User: What is the target, and where does the binder sit?

Advisor: The target is a bacterial DUF5615 domain-containing protein. The site spans helices, strands and loops, combining nonpolar patches with charged side chains.

User: Here is the target sequence: MHFLLDANMPRSAAGAVRAAGHECTHLRDTPLADASDAEIAEHARAGRLALMTRDFDFADERAYPPEEHAGIAVFWLPETAGADLVVQLVAAFMRENTCIAALPGRLAIVEFGRIRLRPKPAEWS

The starting design is a 65-residue minibinder: QQESEEYYQLLKSMMERQFELIIMLLKMLINEPLSPEERKEIIEIIIRAIRRILEEFMEELEEEQ

How do they meet?

Advisor: Every structure and outcome here is predicted, with no binding measurements involved. Two binder helices meet target Phe112, the first through Leu21 and Leu25, the second through Ile45 and Ala49. Binder Arg17 and Arg52 form salt bridges with target Glu96 and Glu111, respectively.

User: What do the binder mutations E41V and E56Q do?

Advisor: The variant ranks far better and becomes the running best. Binder Glu41 hydrogen-bonds to target Thr80 and the Ala81 backbone, whereas Val41 rests against target Pro78 and Ala81. A small nonpolar residue plausibly suits this loop. Binder position 56 has no steady contact either way, though its contribution cannot be separated.

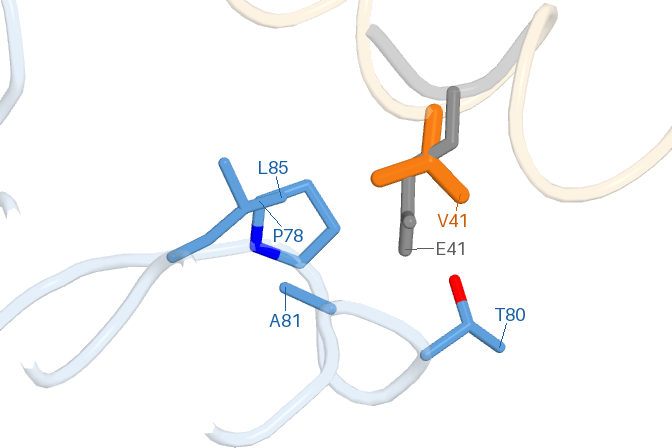
E41V beside target Pro78, Thr80 and Ala81, with the old side chain gray, the new one orange and target residues blue. Only one of the repeated predictions is pictured each time, with dashes for its possible hydrogen bonds; the text counts only contacts that most of the models share.

User: What about L21I with L25F?

Advisor: Predicted affinity is far lower. Binder residue 21 trades target Ala92 for Gly113, and the larger Phe25 reaches target Leu85. Both still touch target Phe112, but the pose shifts and contacts early in the first helix disappear, suggesting a poorer fit.

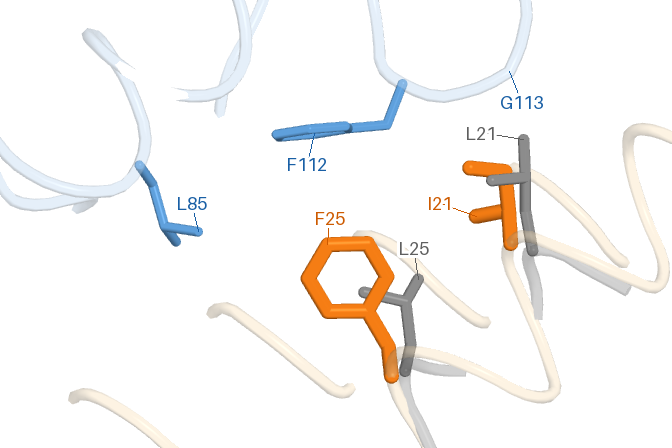
L21I and L25F near target Leu85, Phe112 and Gly113, with the old binder laid onto the new pose.

User: And L21D with R52N?

Advisor: This ranks better, and both mutations carry forward. Binder Asp21 gives up target Ala92, keeps Phe112 and gains a salt bridge with Arg95. Binder Asn52 replaces the salt bridge to target Glu111 with hydrogen bonds to that residue and the Phe112 backbone. It also removes a positive charge beside target Arg114, so both mutations may improve charge matching.

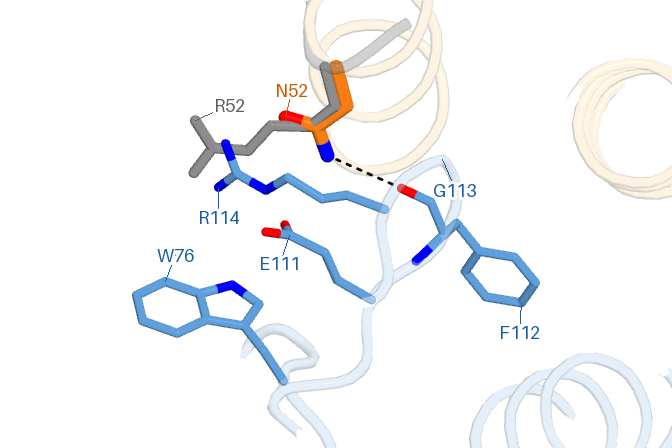
R52N among target Glu111, Phe112, Gly113 and Arg114.

User: How do R17M and L25V fare?

Advisor: They rank far worse than the running best. Binder Met17 touches target Arg95 but cannot keep the salt bridge to Glu96. Binder Val25 adds target Leu85, while binder Asp21 loses target Phe112. Either the missing polar bond or the altered packing could be responsible.

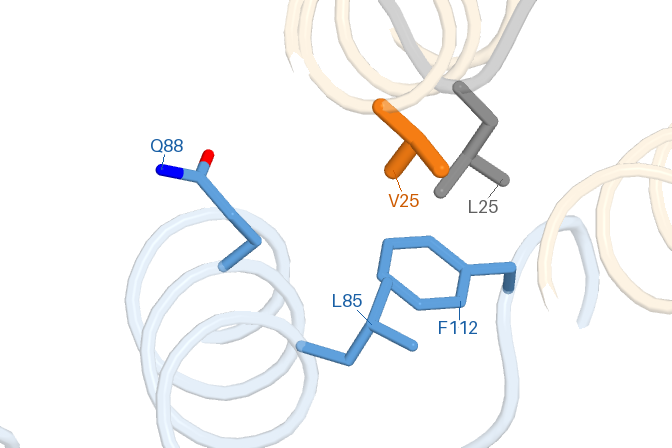
L25V beside target Leu85, Gln88 and Phe112.

User: What happens with R17L and N52E?

Advisor: The variant ranks far worse. No reliable pose emerges, so its contacts are unknown. Chemically, binder Leu17 cannot pair with target Glu96, and binder Glu52 might repel target Glu111, to which asparagine hydrogen-bonds.

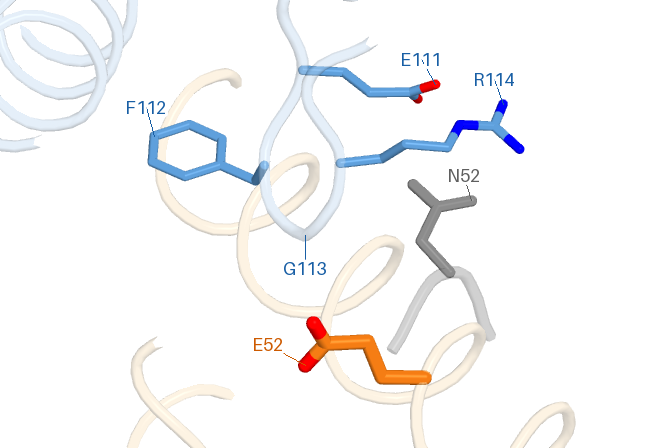
N52E near target Glu111 and Arg114, with the variant laid onto the earlier design's pose.

User: And E44F with I45L?

Advisor: Predicted affinity drops sharply. Binder Glu44 only grazes target Pro78, whereas Phe44 lies against it and target Trp76. Binder Leu45 keeps isoleucine's partners and adds target Leu85. However, binder Val41 loses target Pro78 and binder Asn52 loses target Gly113, so the gains may disturb the existing fit.

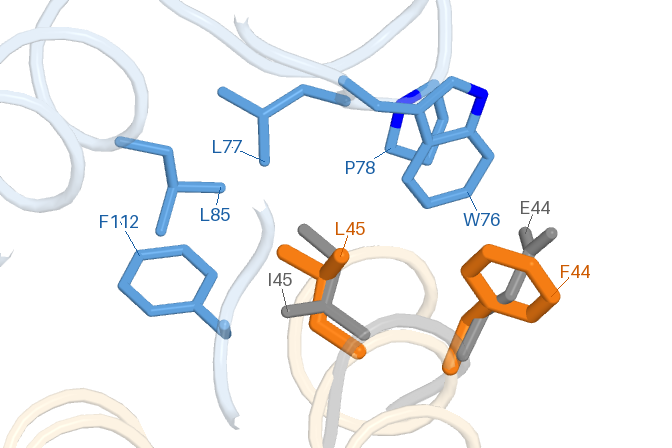
E44F and I45L against target Trp76, Pro78, Leu85 and Phe112.

User: What comes of D21W and M24T?

Advisor: The pair ranks far worse. Binder Trp21 spreads across target Gln88, Ala91, Ala92 and Phe112 but forfeits the Arg95 salt bridge. The shorter binder Thr24 scarcely reaches target Gln88, which methionine contacts. The added bulk apparently fails to compensate.

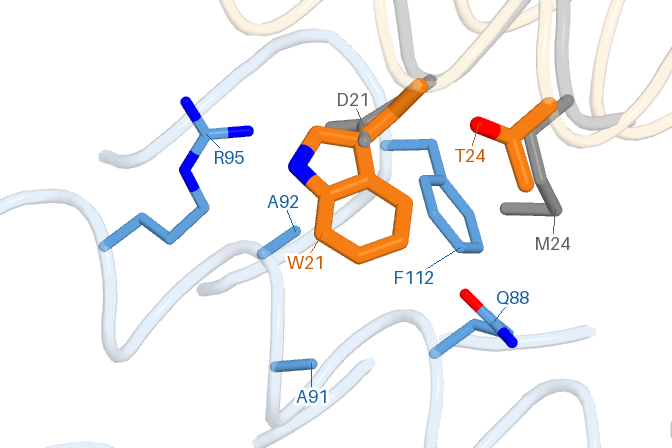
D21W and M24T near target Gln88, Ala92, Arg95 and Phe112.

User: How about R48N with A49Y?

Advisor: It ranks far worse, and its placement is too uncertain to assign contacts. In the running best, binder Arg48 lies against target Trp76 and pairs with Glu111, while binder Ala49 meets target Phe112. Asparagine may be too short, and tyrosine too large.

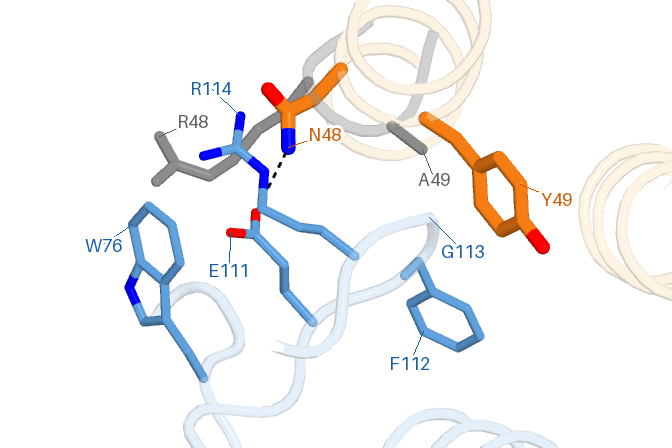
R48N and A49Y near target Trp76, Glu111 and Phe112.

User: What do E3L and I45Y do?

Advisor: They give far lower predicted affinity. Binder residue 3 loses a marginal contact with target Glu123. Binder Tyr45 retains target Leu77, Pro78 and Phe112 and adds hydrogen bonds to the Trp76 and Phe112 backbones. These contacts do not explain the drop, although the ring may be hard to accommodate.

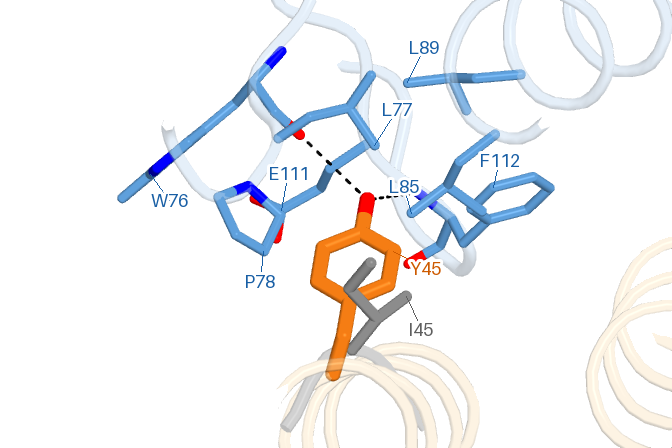
I45Y among target Trp76, Leu77, Pro78 and Phe112.

User: And Q18R with L25I?

Advisor: This variant ranks far worse. Binder Arg18 adds a hydrogen bond to the target Gly113 backbone, and binder Ile25 adds target Leu85. Yet binder Tyr7, Met14 and Asp21 lose packing against target Trp124, Glu96 and Phe112, respectively. The Val25 variant shares these losses, hinting that branching near the backbone fits poorly here.

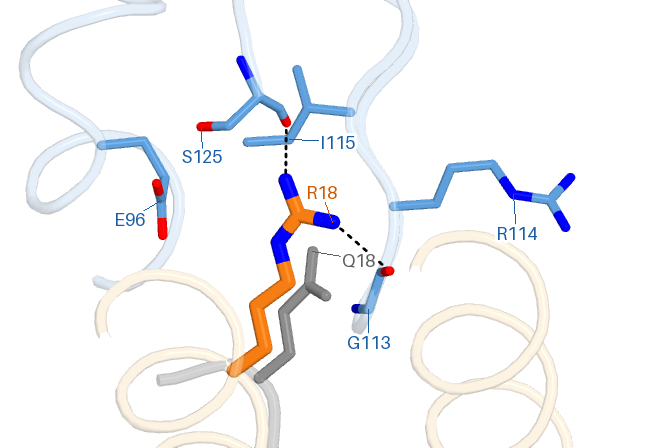
Q18R near target Glu96, Gly113 and Arg114.

User: What about L10D and I53M?

Advisor: The ranking is about the same, so the running best stays. Binder Asp10 has only a faint version of leucine's contact with target Thr98, while binder Met53 touches target Gly113 as isoleucine does. Both positions seem tolerant, unless their effects cancel.

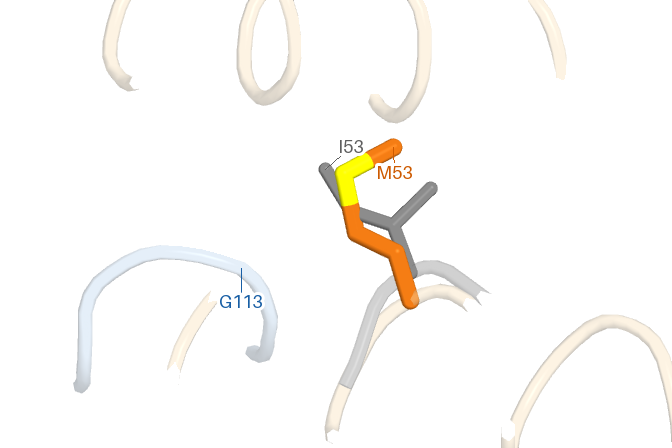
I53M beside target Gly113.

User: How does R17Q with R48N compare?

Advisor: It ranks worse. Binder Gln17 touches target Arg95 and Glu96 without the salt bridge. Binder Asn48 loses target Trp76 and swaps its Glu111 salt bridge for a hydrogen bond. Giving up two charge pairs probably contributes.

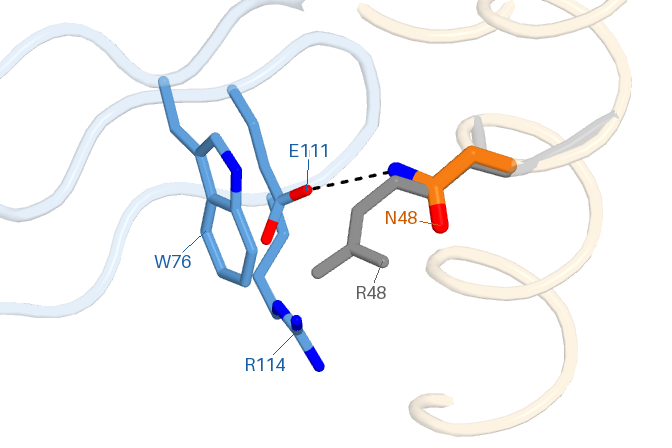
R48N near target Trp76, Glu111 and Arg114.

User: And R17N with Q56D?

Advisor: Predicted affinity is higher, making this the running best. Binder Gln56 only skims target Gly113, but Asp56 forms salt bridges with target Arg114 and Arg116. Binder Asn17 holds target Glu96 by a hydrogen bond instead of a salt bridge, and binder Tyr7 gains one to the target Trp124 backbone. The new charge pairs are a plausible cause, though neither mutation is tested alone.

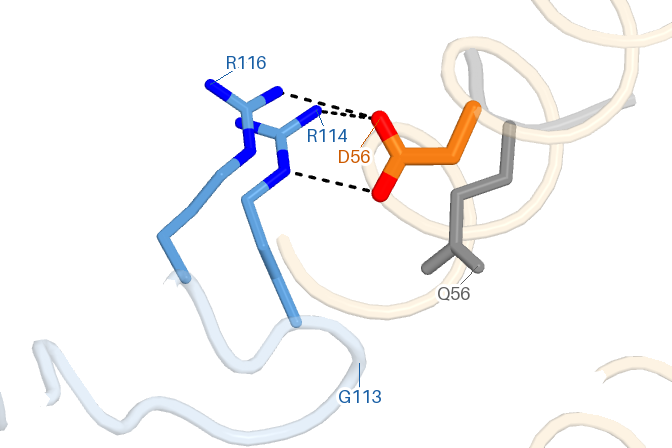
Q56D beside target Gly113, Arg114 and Arg116.

User: What happens with M14I and I53V?

Advisor: The variant ranks worse. Binder Met14 brushes target Glu96 and Cys99, while Ile14 brushes only the former. The smaller binder Val53 still touches target Gly113. Such small contact changes leave the result unexplained.

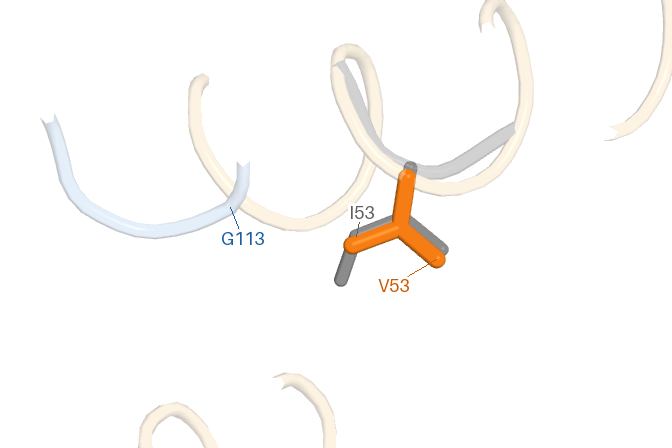
I53V next to target Gly113.

User: What about Q18F with V41D?

Advisor: Predicted affinity is far lower. Binder Phe18 largely loses target Gly113. Binder Asp41 keeps target Pro78 but exchanges Ala81 packing for a hydrogen bond to Thr80. This echoes the starting glutamate and suggests that the loop prefers a nonpolar partner.

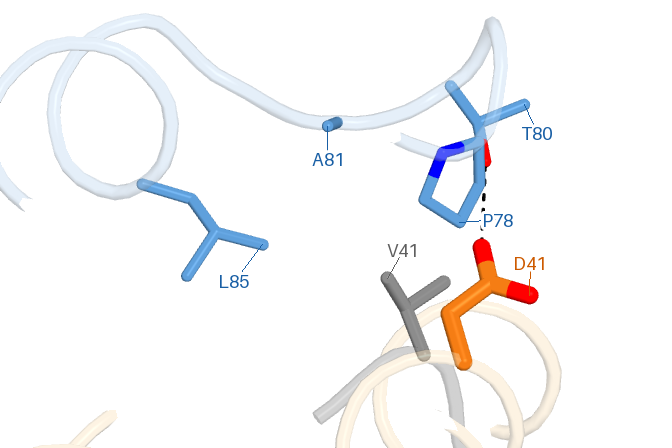
V41D beside target Pro78, Thr80 and Ala81.

User: And M14I with Q18F?

Advisor: That combination ranks worse. Binder Ile14 now rests against target Glu96 and Gly113, while binder residue 18 moves from target Gly113 to Phe112. Binder Leu25 loses target Phe112 and binder Tyr7 loses its hydrogen bond, so the rearrangement may cost more than it adds.

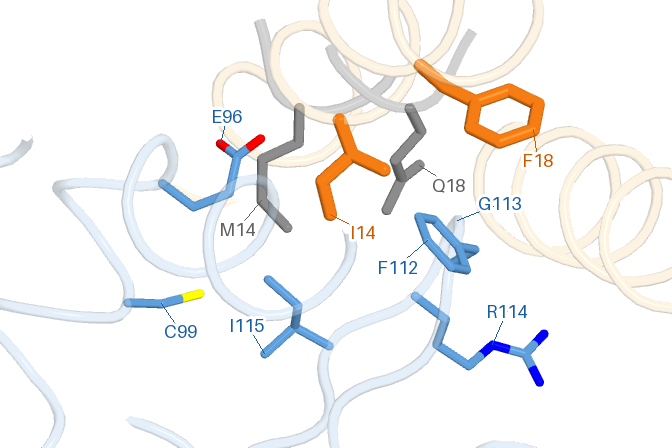
M14I and Q18F near target Glu96, Phe112 and Gly113.

User: Which design is best overall?

Advisor: The one carrying R17N, L21D, E41V, R52N and E56D, the last by way of glutamine. It ranks far better than the start, and its interface is confidently predicted.

Its sequence is: QQESEEYYQLLKSMMENQFEDIIMLLKMLINEPLSPEERKVIIEIIIRAIRNILEDFMEELEEEQ

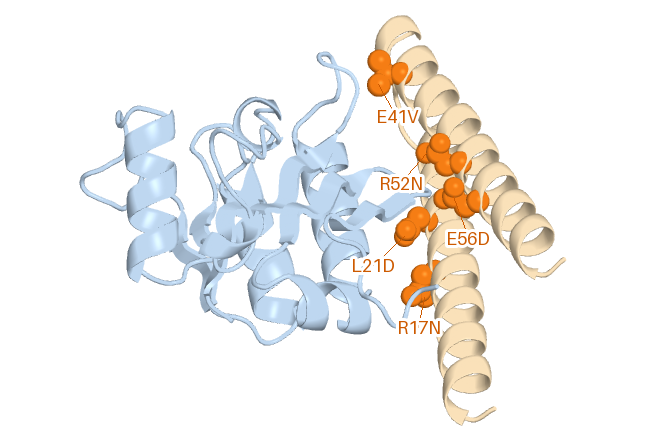
The final complex, with the target pale blue, the binder pale orange and side chains that differ from the start as orange spheres.

User: What does this target want from a binder?

Advisor: The predictions favor modestly sized nonpolar side chains at the center: binder Leu25, Ile45 and Ala49 around target Phe112, and binder Val41 against target Pro78 and Ala81.

Around these, they favor matched polar partners. Binder Asp21 pairs with target Arg95, binder Asp56 with target Arg114 and Arg116, and binder Arg48 with target Glu111. Binder Asn17 and Asn52 supply hydrogen bonds to target Glu96 and Glu111, respectively.

On the binder, they disfavor aromatics at 18, 21, 25, 44, 45 and 49, acids at 41 and 52, nonpolar residues at 17, and even conservative replacements of Leu25 or Ile45. Because the mutations come in pairs, each preference is an inference, and added contacts often accompany a worse ranking when established ones are lost.